# Substitutions in a minibinder directed at EutN

The target was the bacterial ethanolamine utilization protein EutN.

Target sequence: MVIGRLIGSIWATNKYEELDGMKLMRVEVLTGIDAGKQIVCIDTISAGMGERVLVTTGSSAYQFVRERFQKNAPVDAVIVGIIDEDVSL

Starting minibinder: SSEEEEYEKFAEEMIELLAKATKGQISKSTLKLLMAYEDPEDIKRNAESFRENYKELKKKKKQ

The two are predicted to dock like this:
């Protein structure tokens, strides 16, 4: 699980039923050993450009989609929340 | 074991920080579920990294 910044969207012709209503986003990783890298995330919450986001990755991402949306989607990274700008944490 | 206690400590800290940082968009129950599927080493690394970023953000806000 990492904090990242939403830096763009990726439009693709999505034919996977499991991903209907979900958008692909490019996120710059801000925390952990992958800080500075860009990853592709499924956006399930309609985060805005430039916002800091909480991203769950790997097995947690798959399980989040299964638990929250009852889908077995081929996902590796999911945006699960928006970090509030007012949080000084 | 002390290693298990260390992981539980970092997981609790991360859950509290993320729940506050997202203003309840993600419940603590959901965050706990996500942490259950995380690699323990990743939990420790993420909590420490987030804590370091928090210290830097707090420093800038106080200027």
């Amino acid at each position: 699980m990492v904090i990242g910044r939403l830096i763009g969207s990726i439009w693709a012709t999505n034919k996977y039923e499991e991903l209907d209503g979900m958008k692909l986003m490019r996120v710059e990783v801000l925390t952990g050993i992958d800080a500075g890298k860009q990853i592709v995330c499924i956006d399930t919450i309609s985060a805005g450009m430039g916002e800091r986001v909480l991203v769950t990755t790997g097995s947690s991402a798959y399980q989040f989609v299964r638990e929250r949306f009852q889908k077995n989607a081929p996902v590796d990274a999911v945006i699960v929340g928006i970090i509030d700008e007012d949080v000084s944490l | 074991s002390s290693e298990e206690e260390e992981y539980e400590k970092f997981a609790e800290e991360m859950i509290e920080l993320l729940a506050k940082a997202t203003k309840g968009q993600i419940s603590k129950s959901t965050l706990k579920l996500l942490m259950a599927y995380e690699d323990p080493e990743d939990i420790k690394r993420n909590a420490e990294s987030f804590r370091e970023n928090y210290k830097e953000l707090k420093k800038k806000k106080k200027q």

All structures and binding effects described here were predicted, and none were measured.

## 1. L34H

L34H, in the binder's second helix, ranked worse than the starting design, which remained the reference (the best design so far). The substitution exchanged an aliphatic side chain for a polar ring. Neither design could be placed reliably on EutN, so no contact explained the decline.

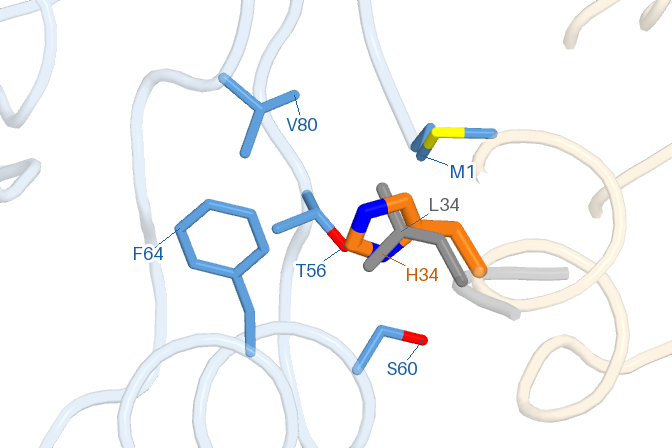
L34H is shown with the old side chain in gray, the new one in orange, and target M1, T56, S60, F64 and V80 in blue. Each close-up shows one of several predicted models, with close polar atoms joined by dashes; the description keeps to bonds found in a majority of the models.

## 2. K23H

In the loop after the first helix, K23H left the ranking essentially unchanged and was not kept. Histidine is shorter than lysine and usually uncharged, but the binder's placement was uncertain with either.

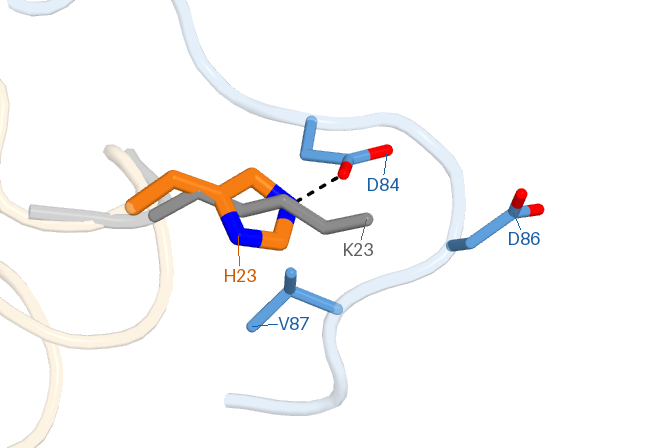
K23H is shown with target D84, D86 and V87.

## 3. L18F

The first-helix substitution L18F was predicted to be tolerated, without advantage. Exchanging leucine for a larger, aromatic side chain left the binding mode unresolved, and the reference stood.

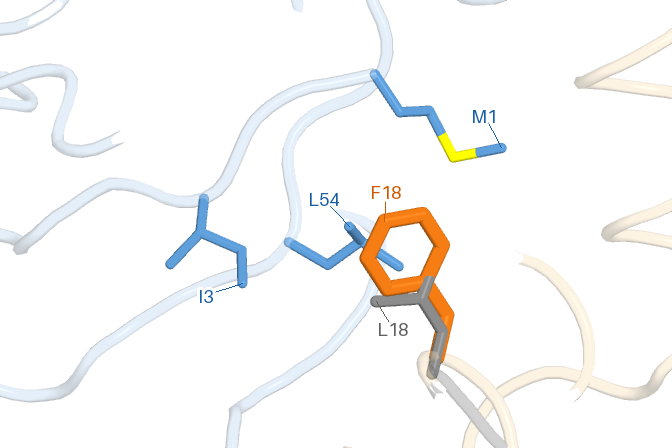
L18F appears with target M1, I3 and L54.

## 4. K23R

K23R ranked about level with the reference and was set aside. Arginine preserved the positive charge at this loop position and offered more hydrogen-bond donors, yet no dependable arrangement of the complex emerged.

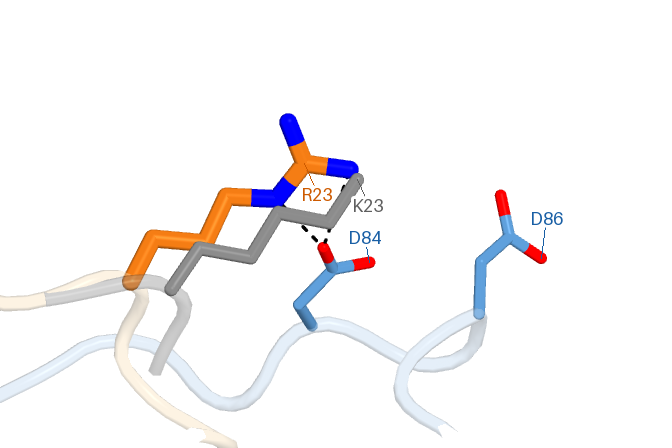
Target D84 and D86 are drawn with K23R.

## 5. N53E

In the third helix, N53E made little difference to the ranking. A carboxylate replaced a neutral amide, keeping the position polar, and the binder's orientation remained uncertain. The starting design was retained.

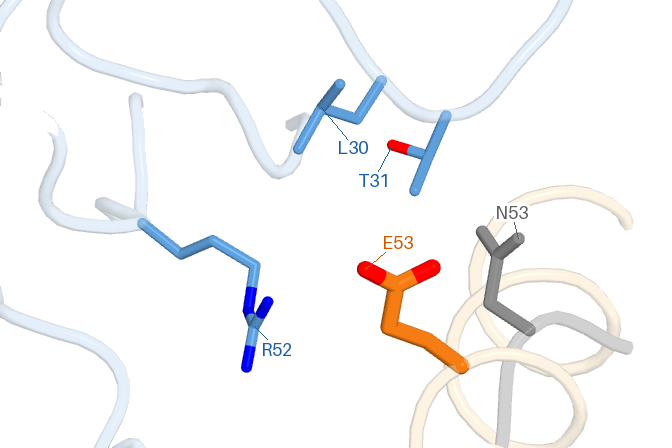
N53E is shown with target L30, T31 and R52.

## 6. N53I

N53I ranked far better and became the reference. The modelled binder now adopted a defined position, with its I53 lying against I3 on a target strand. Since neither asparagine nor glutamate had achieved this, the likely explanation was that a branched, nonpolar side chain could cover the target's isoleucine without stripping water from a polar group.

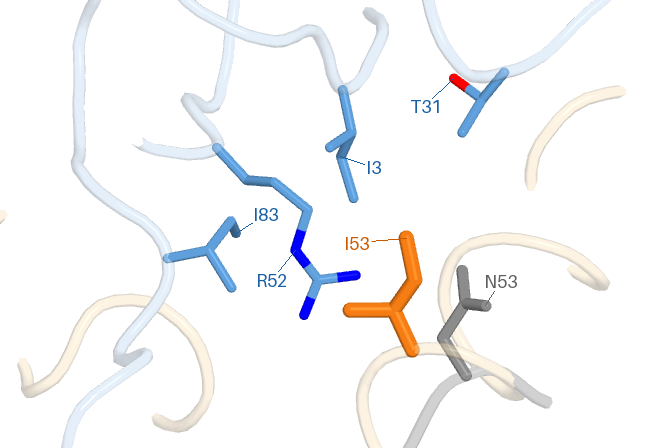
N53I is shown with target I3, T31, R52 and I83, the old binder superimposed on the new pose.

## 7. L18W

L18W was predicted to be severely damaging and was rejected. In the reference, binder L18 rested against target L54; with tryptophan, the complex no longer had a reliable arrangement. The double ring may have been too large for the space between the first helix and the target strand.

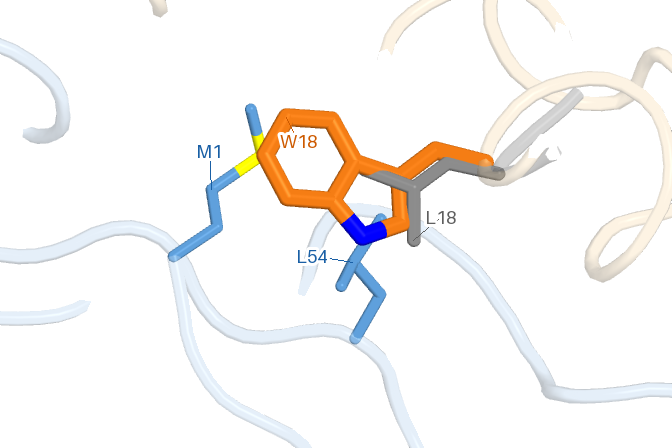
L18W appears with target M1 and L54.

## 8. A21M

Near the end of the first helix, A21M ranked better and was carried forward with N53I. Alanine had formed a main-chain hydrogen bond with the backbone of target D84, whereas methionine leaned on target I83. Binder K23 lost its packing and salt bridge with D84, but binder Q25 gained a hydrogen bond to target E85, and binder I26 met target G81. The added nonpolar contact plausibly helped outweigh the polar interactions given up.

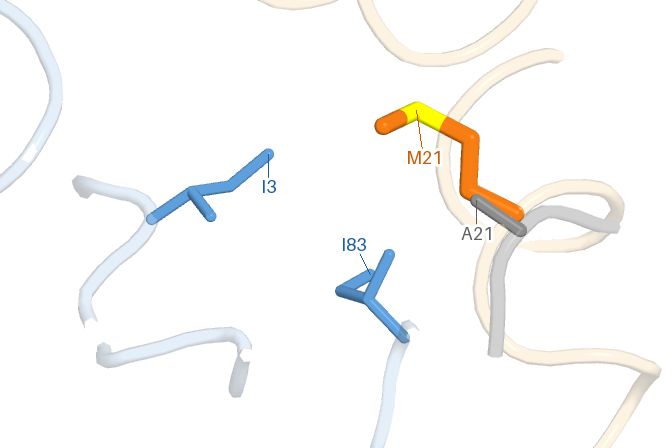
Target I3 and I83 are drawn with A21M.

## 9. M21W

The M21W variant ranked far worse, so methionine stayed. Tryptophan kept the contact with target I83, reached I3 and V87, and restored the backbone bond to D84. Elsewhere, binder T22 left target L54, and binder Q25 and N46 lost their hydrogen bonds to target E85 and G32, respectively. The bulky ring seemed to win local contacts at the expense of the wider fit.

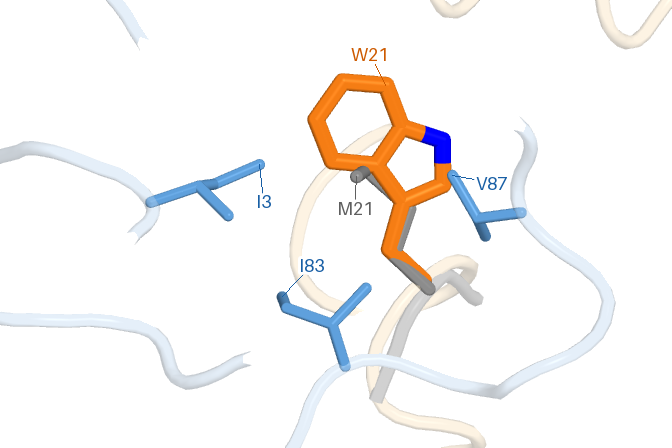
M21W is shown with target I3, I83 and V87.

## 10. T22M/Q25Y/L34Q/I53Y

Together, T22M/Q25Y/L34Q/I53Y were predicted to be damaging, and none was kept. Binder M22 preserved threonine's contacts with target L54 and G81, while Y53 still met target I3 and added T31. In the binder loop, Y25 stayed against target I82 but lacked glutamine's hydrogen bonds to that residue's backbone and to E85. Binder Q34 retained target M1 and F64 and gained a backbone hydrogen bond to S60, but lost T56 and V80.

The binder also shifted, and its E38 lost contacts with target M1 and T56. Missing hydrogen bonds and an amide in a largely nonpolar site were plausible costs, although no single substitution could be blamed.

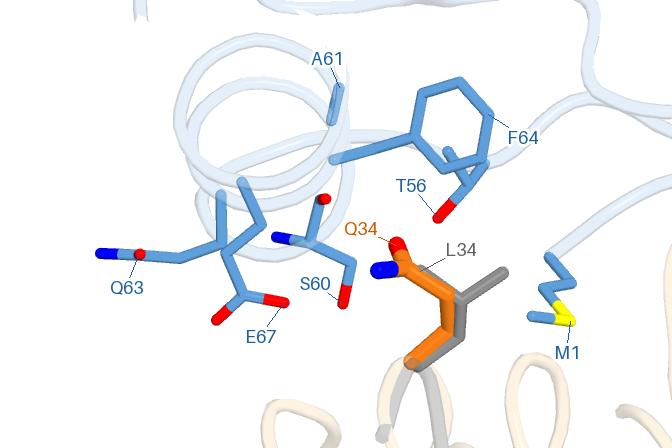
L34Q appears with target M1, T56, S60, A61, Q63, F64 and E67.

## 11. T30L/L33M/R45E/K61R

Together, T30L/L33M/R45E/K61R were predicted to be advantageous, and all four entered the reference. On the binder's second helix, L30 kept threonine's contact with target F64 and added E67, while M33 kept leucine's contact with target E67 and added Q63. On the third helix, E45 only grazed target G32 and I33, much as arginine had grazed I33. Binder R61 brushed target I83 and E85, where lysine had lacked a steady partner.

Binder F50 also gained target T31, while binder I26 and L34 lost target G81 and V80, respectively. Fuller coverage of the target helix was a reasonable explanation, since even glutamate and glutamine offer methylene groups for packing, but the individual contributions were not separated.

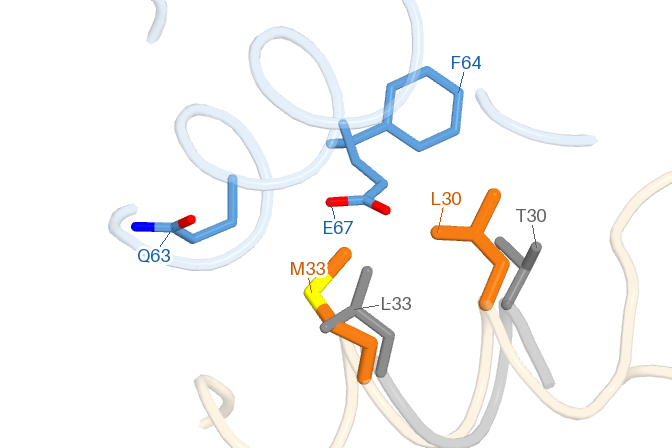
T30L and L33M are shown with target Q63, F64 and E67.

## 12. L34S

L34S ranked far worse and was discarded. Leucine had nestled among target M1, S60 and F64. Serine preserved the backbone hydrogen bond to S60 and formed a new bond to target T56, but surrendered that packing. Consistent with the earlier histidine and glutamine variants, this suggested that the site needed nonpolar bulk more than another polar partner.

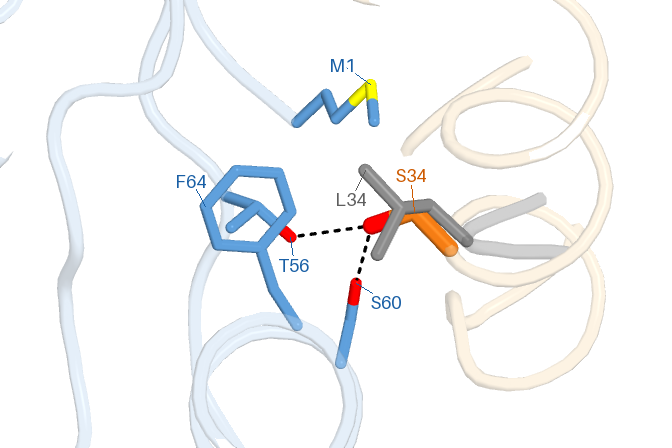
Target M1, T56, S60 and F64 are drawn with L34S.

## 13. M35S

M35S, also in the second helix, was predicted to be strongly damaging, and the reference stood. Methionine had no persistent target contact and serine only skimmed target M1, so direct contacts did not explain the result. Elsewhere, binder T22 lost target L54, and binder L34 and E38 lost hydrogen bonds to target S60 and T56, respectively. M35 may have supported the binder's own fold, and serine is also a poorer helix former.

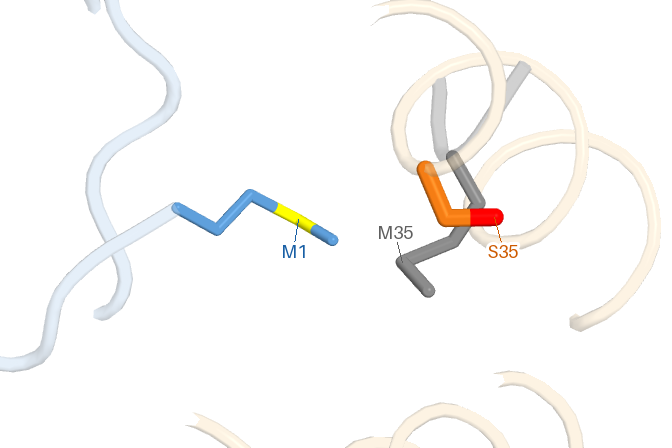
M35S appears with target M1.

## 14. K20E

The charge reversal K20E ranked about the same as the reference and was not adopted. Neither side chain at this first-helix position engaged the target consistently, which probably accounted for the indifference to charge.

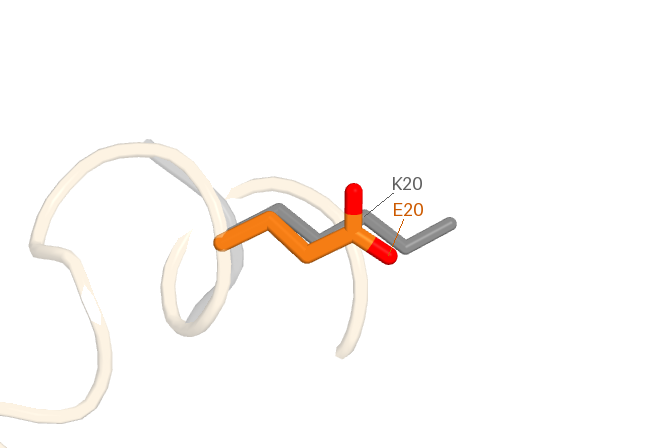
K20E is shown with no target residue near enough to draw.

## 15. F50I

F50I ranked worse, leaving phenylalanine in the third helix. The aromatic ring had spanned target V2, I3 and T31, whereas isoleucine reached only I3. Binder M33 also parted from target Q63, and binder E38 lost its bond to target T56 and its backbone bond to S60. Hydrophobicity alone appeared insufficient here without the ring's breadth.

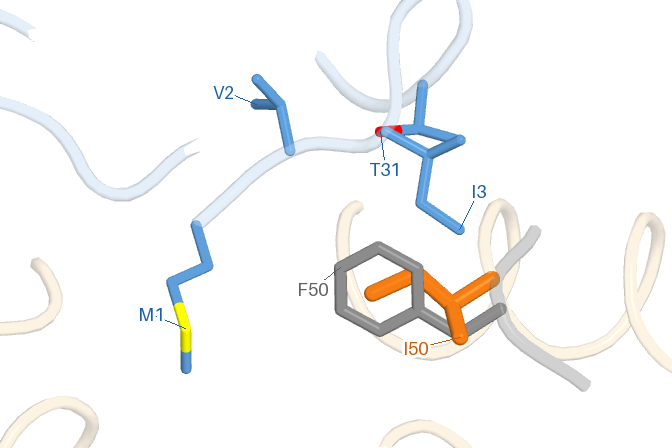
F50I is shown with target M1, V2, I3 and T31.

## 16. M21L/I26K/N46M/K60D

The variant M21L/I26K/N46M/K60D ranked far worse and was dropped. It could not be positioned reliably, so only the former contacts offered clues. Binder M21 had covered target I3 and I83, I26 had rested on target V80, and N46 had hydrogen-bonded to target T31 and the G32 backbone.

Lysine introduced charge at a nonpolar contact, and methionine could not reproduce asparagine's hydrogen bonds. K60D might have relieved repulsion from nearby target R52, but any such benefit, like the effect of M21L, was hidden in the combination.

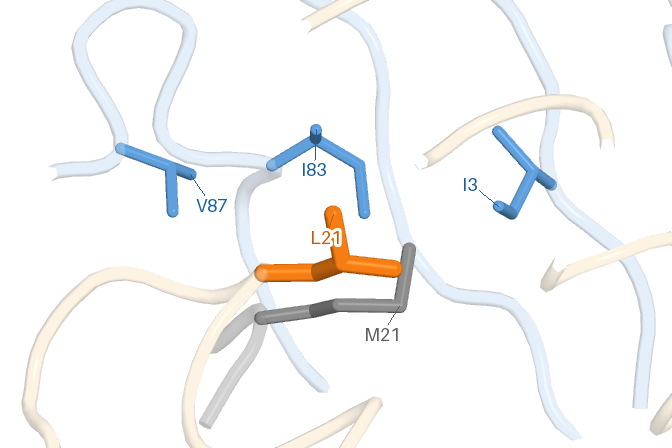
Target I3, I83 and V87 are drawn with M21L.

## 17. E38F/F50L/E56Q/R61Y

E38F/F50L/E56Q/R61Y was predicted to be severely damaging and was not kept. No trustworthy binding mode remained. In the reference, the binder's loop residue E38 had hydrogen-bonded to target T56, S60 and the backbone of M1, a network that a phenylalanine side chain could not sustain.

F50L removed the ring lying across target V2, I3 and T31, and E56Q neutralized the salt-bridge partner of target R52. Binder R61 had made only glancing contact. Loss of the E38 network was a plausible contributor, but it was never tested alone.

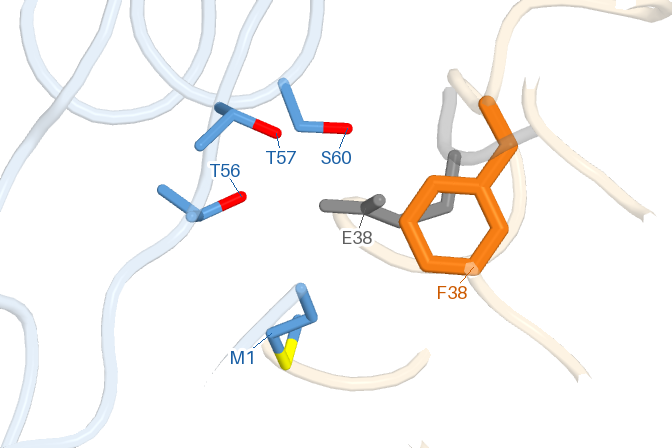
E38F appears with target M1, T56, T57 and S60.

## 18. L34P/N46Q/E56G/L57Y

With L34P/N46Q/E56G/L57Y the design ranked far worse, and the reference was retained. Binder P34 kept target M1 and the backbone bond to S60, but no longer packed against S60 or F64. Binder Q46 bonded to the backbone of target M1 instead of T31 and G32, and G56 forfeited the salt bridge to target R52. Binder Y57 engaged target D84, D86 and V87 in place of leucine's partner, I83.

The binder shifted, and its T22 left target L54 and G81. Proline and glycine both tend to destabilize helices, which may have compounded the lost contacts, though the four effects could not be disentangled.

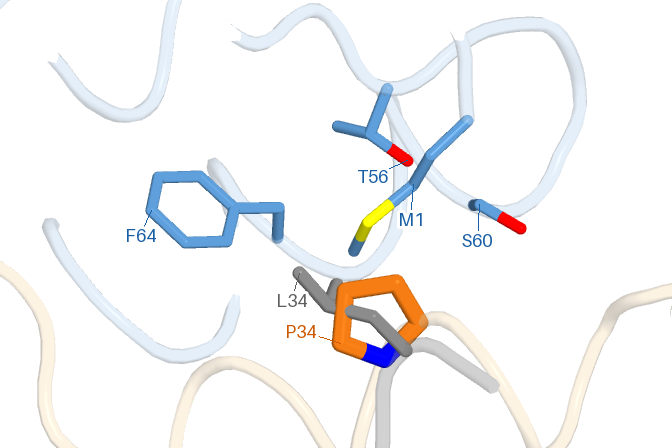
L34P is shown with target M1, T56, S60 and F64.

## 19. L18F

On the current reference, L18F was again predicted to be tolerated, with no clear gain, and leucine stayed. Phenylalanine kept the contact with target L54 and added M1, which binder I43 and F50 now also touched. Binder N46 meanwhile lost its hydrogen bond to target T31, and these changes may have offset one another. The site seemed to accommodate a single ring, unlike tryptophan's larger system.

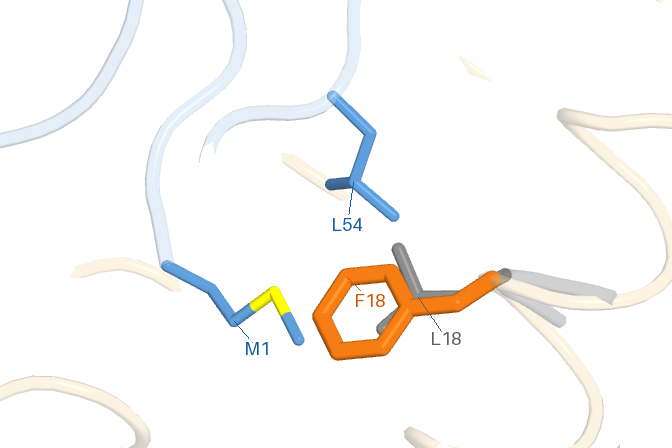
Target M1 and L54 are drawn with L18F.

## The resulting design and the target's preferences

The best design was variant 11, which carried A21M/T30L/L33M/R45E/N53I/K61R relative to the start. It ranked far better than the starting design, and its interface was predicted with confidence.

Final sequence: SSEEEEYEKFAEEMIELLAKMTKGQISKSLLKMLMAYEDPEDIKENAESFREIYKELKKKRKQ

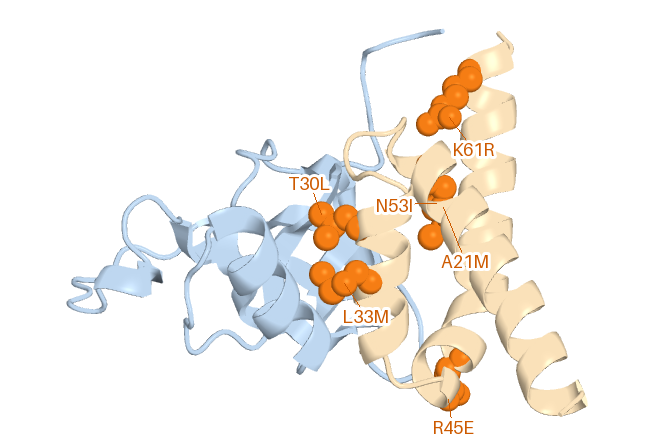
The whole final complex is shown with the target in pale blue, the binder in pale orange, and side chains that differ from the start as orange spheres.

The predictions favored nonpolar coverage of target I3 and I83 by side chains of fitting shape. The clearest evidence came from single substitutions in the binder: isoleucine was preferred to asparagine or glutamate at 53, methionine to alanine or tryptophan at 21, and phenylalanine to isoleucine at 50. Binder L57 also lay on I83, while leucine or phenylalanine at 18 suited target L54.

Around target M1 and the helical residues S60 to E67, the predictions favored leucine at binder position 34 and, apparently for indirect support, methionine at 35. Binder L30 and M33 extended this surface, although they were favored only as part of a group. The modelled polar contacts came chiefly from binder E38 at target M1, T56 and S60, from the binder amides Q25 and N46, and from binder E56 opposite target R52. These were altered only in combinations, all of which ranked worse.

The predictions argued against tryptophan at binder positions 18 and 21, polar side chains at 34, serine at 35 and, less directly, proline or glycine in the contacting helices. Added contacts with target D84 recurred in variants that ranked worse, and did not appear to compensate for packing and hydrogen bonds lost elsewhere.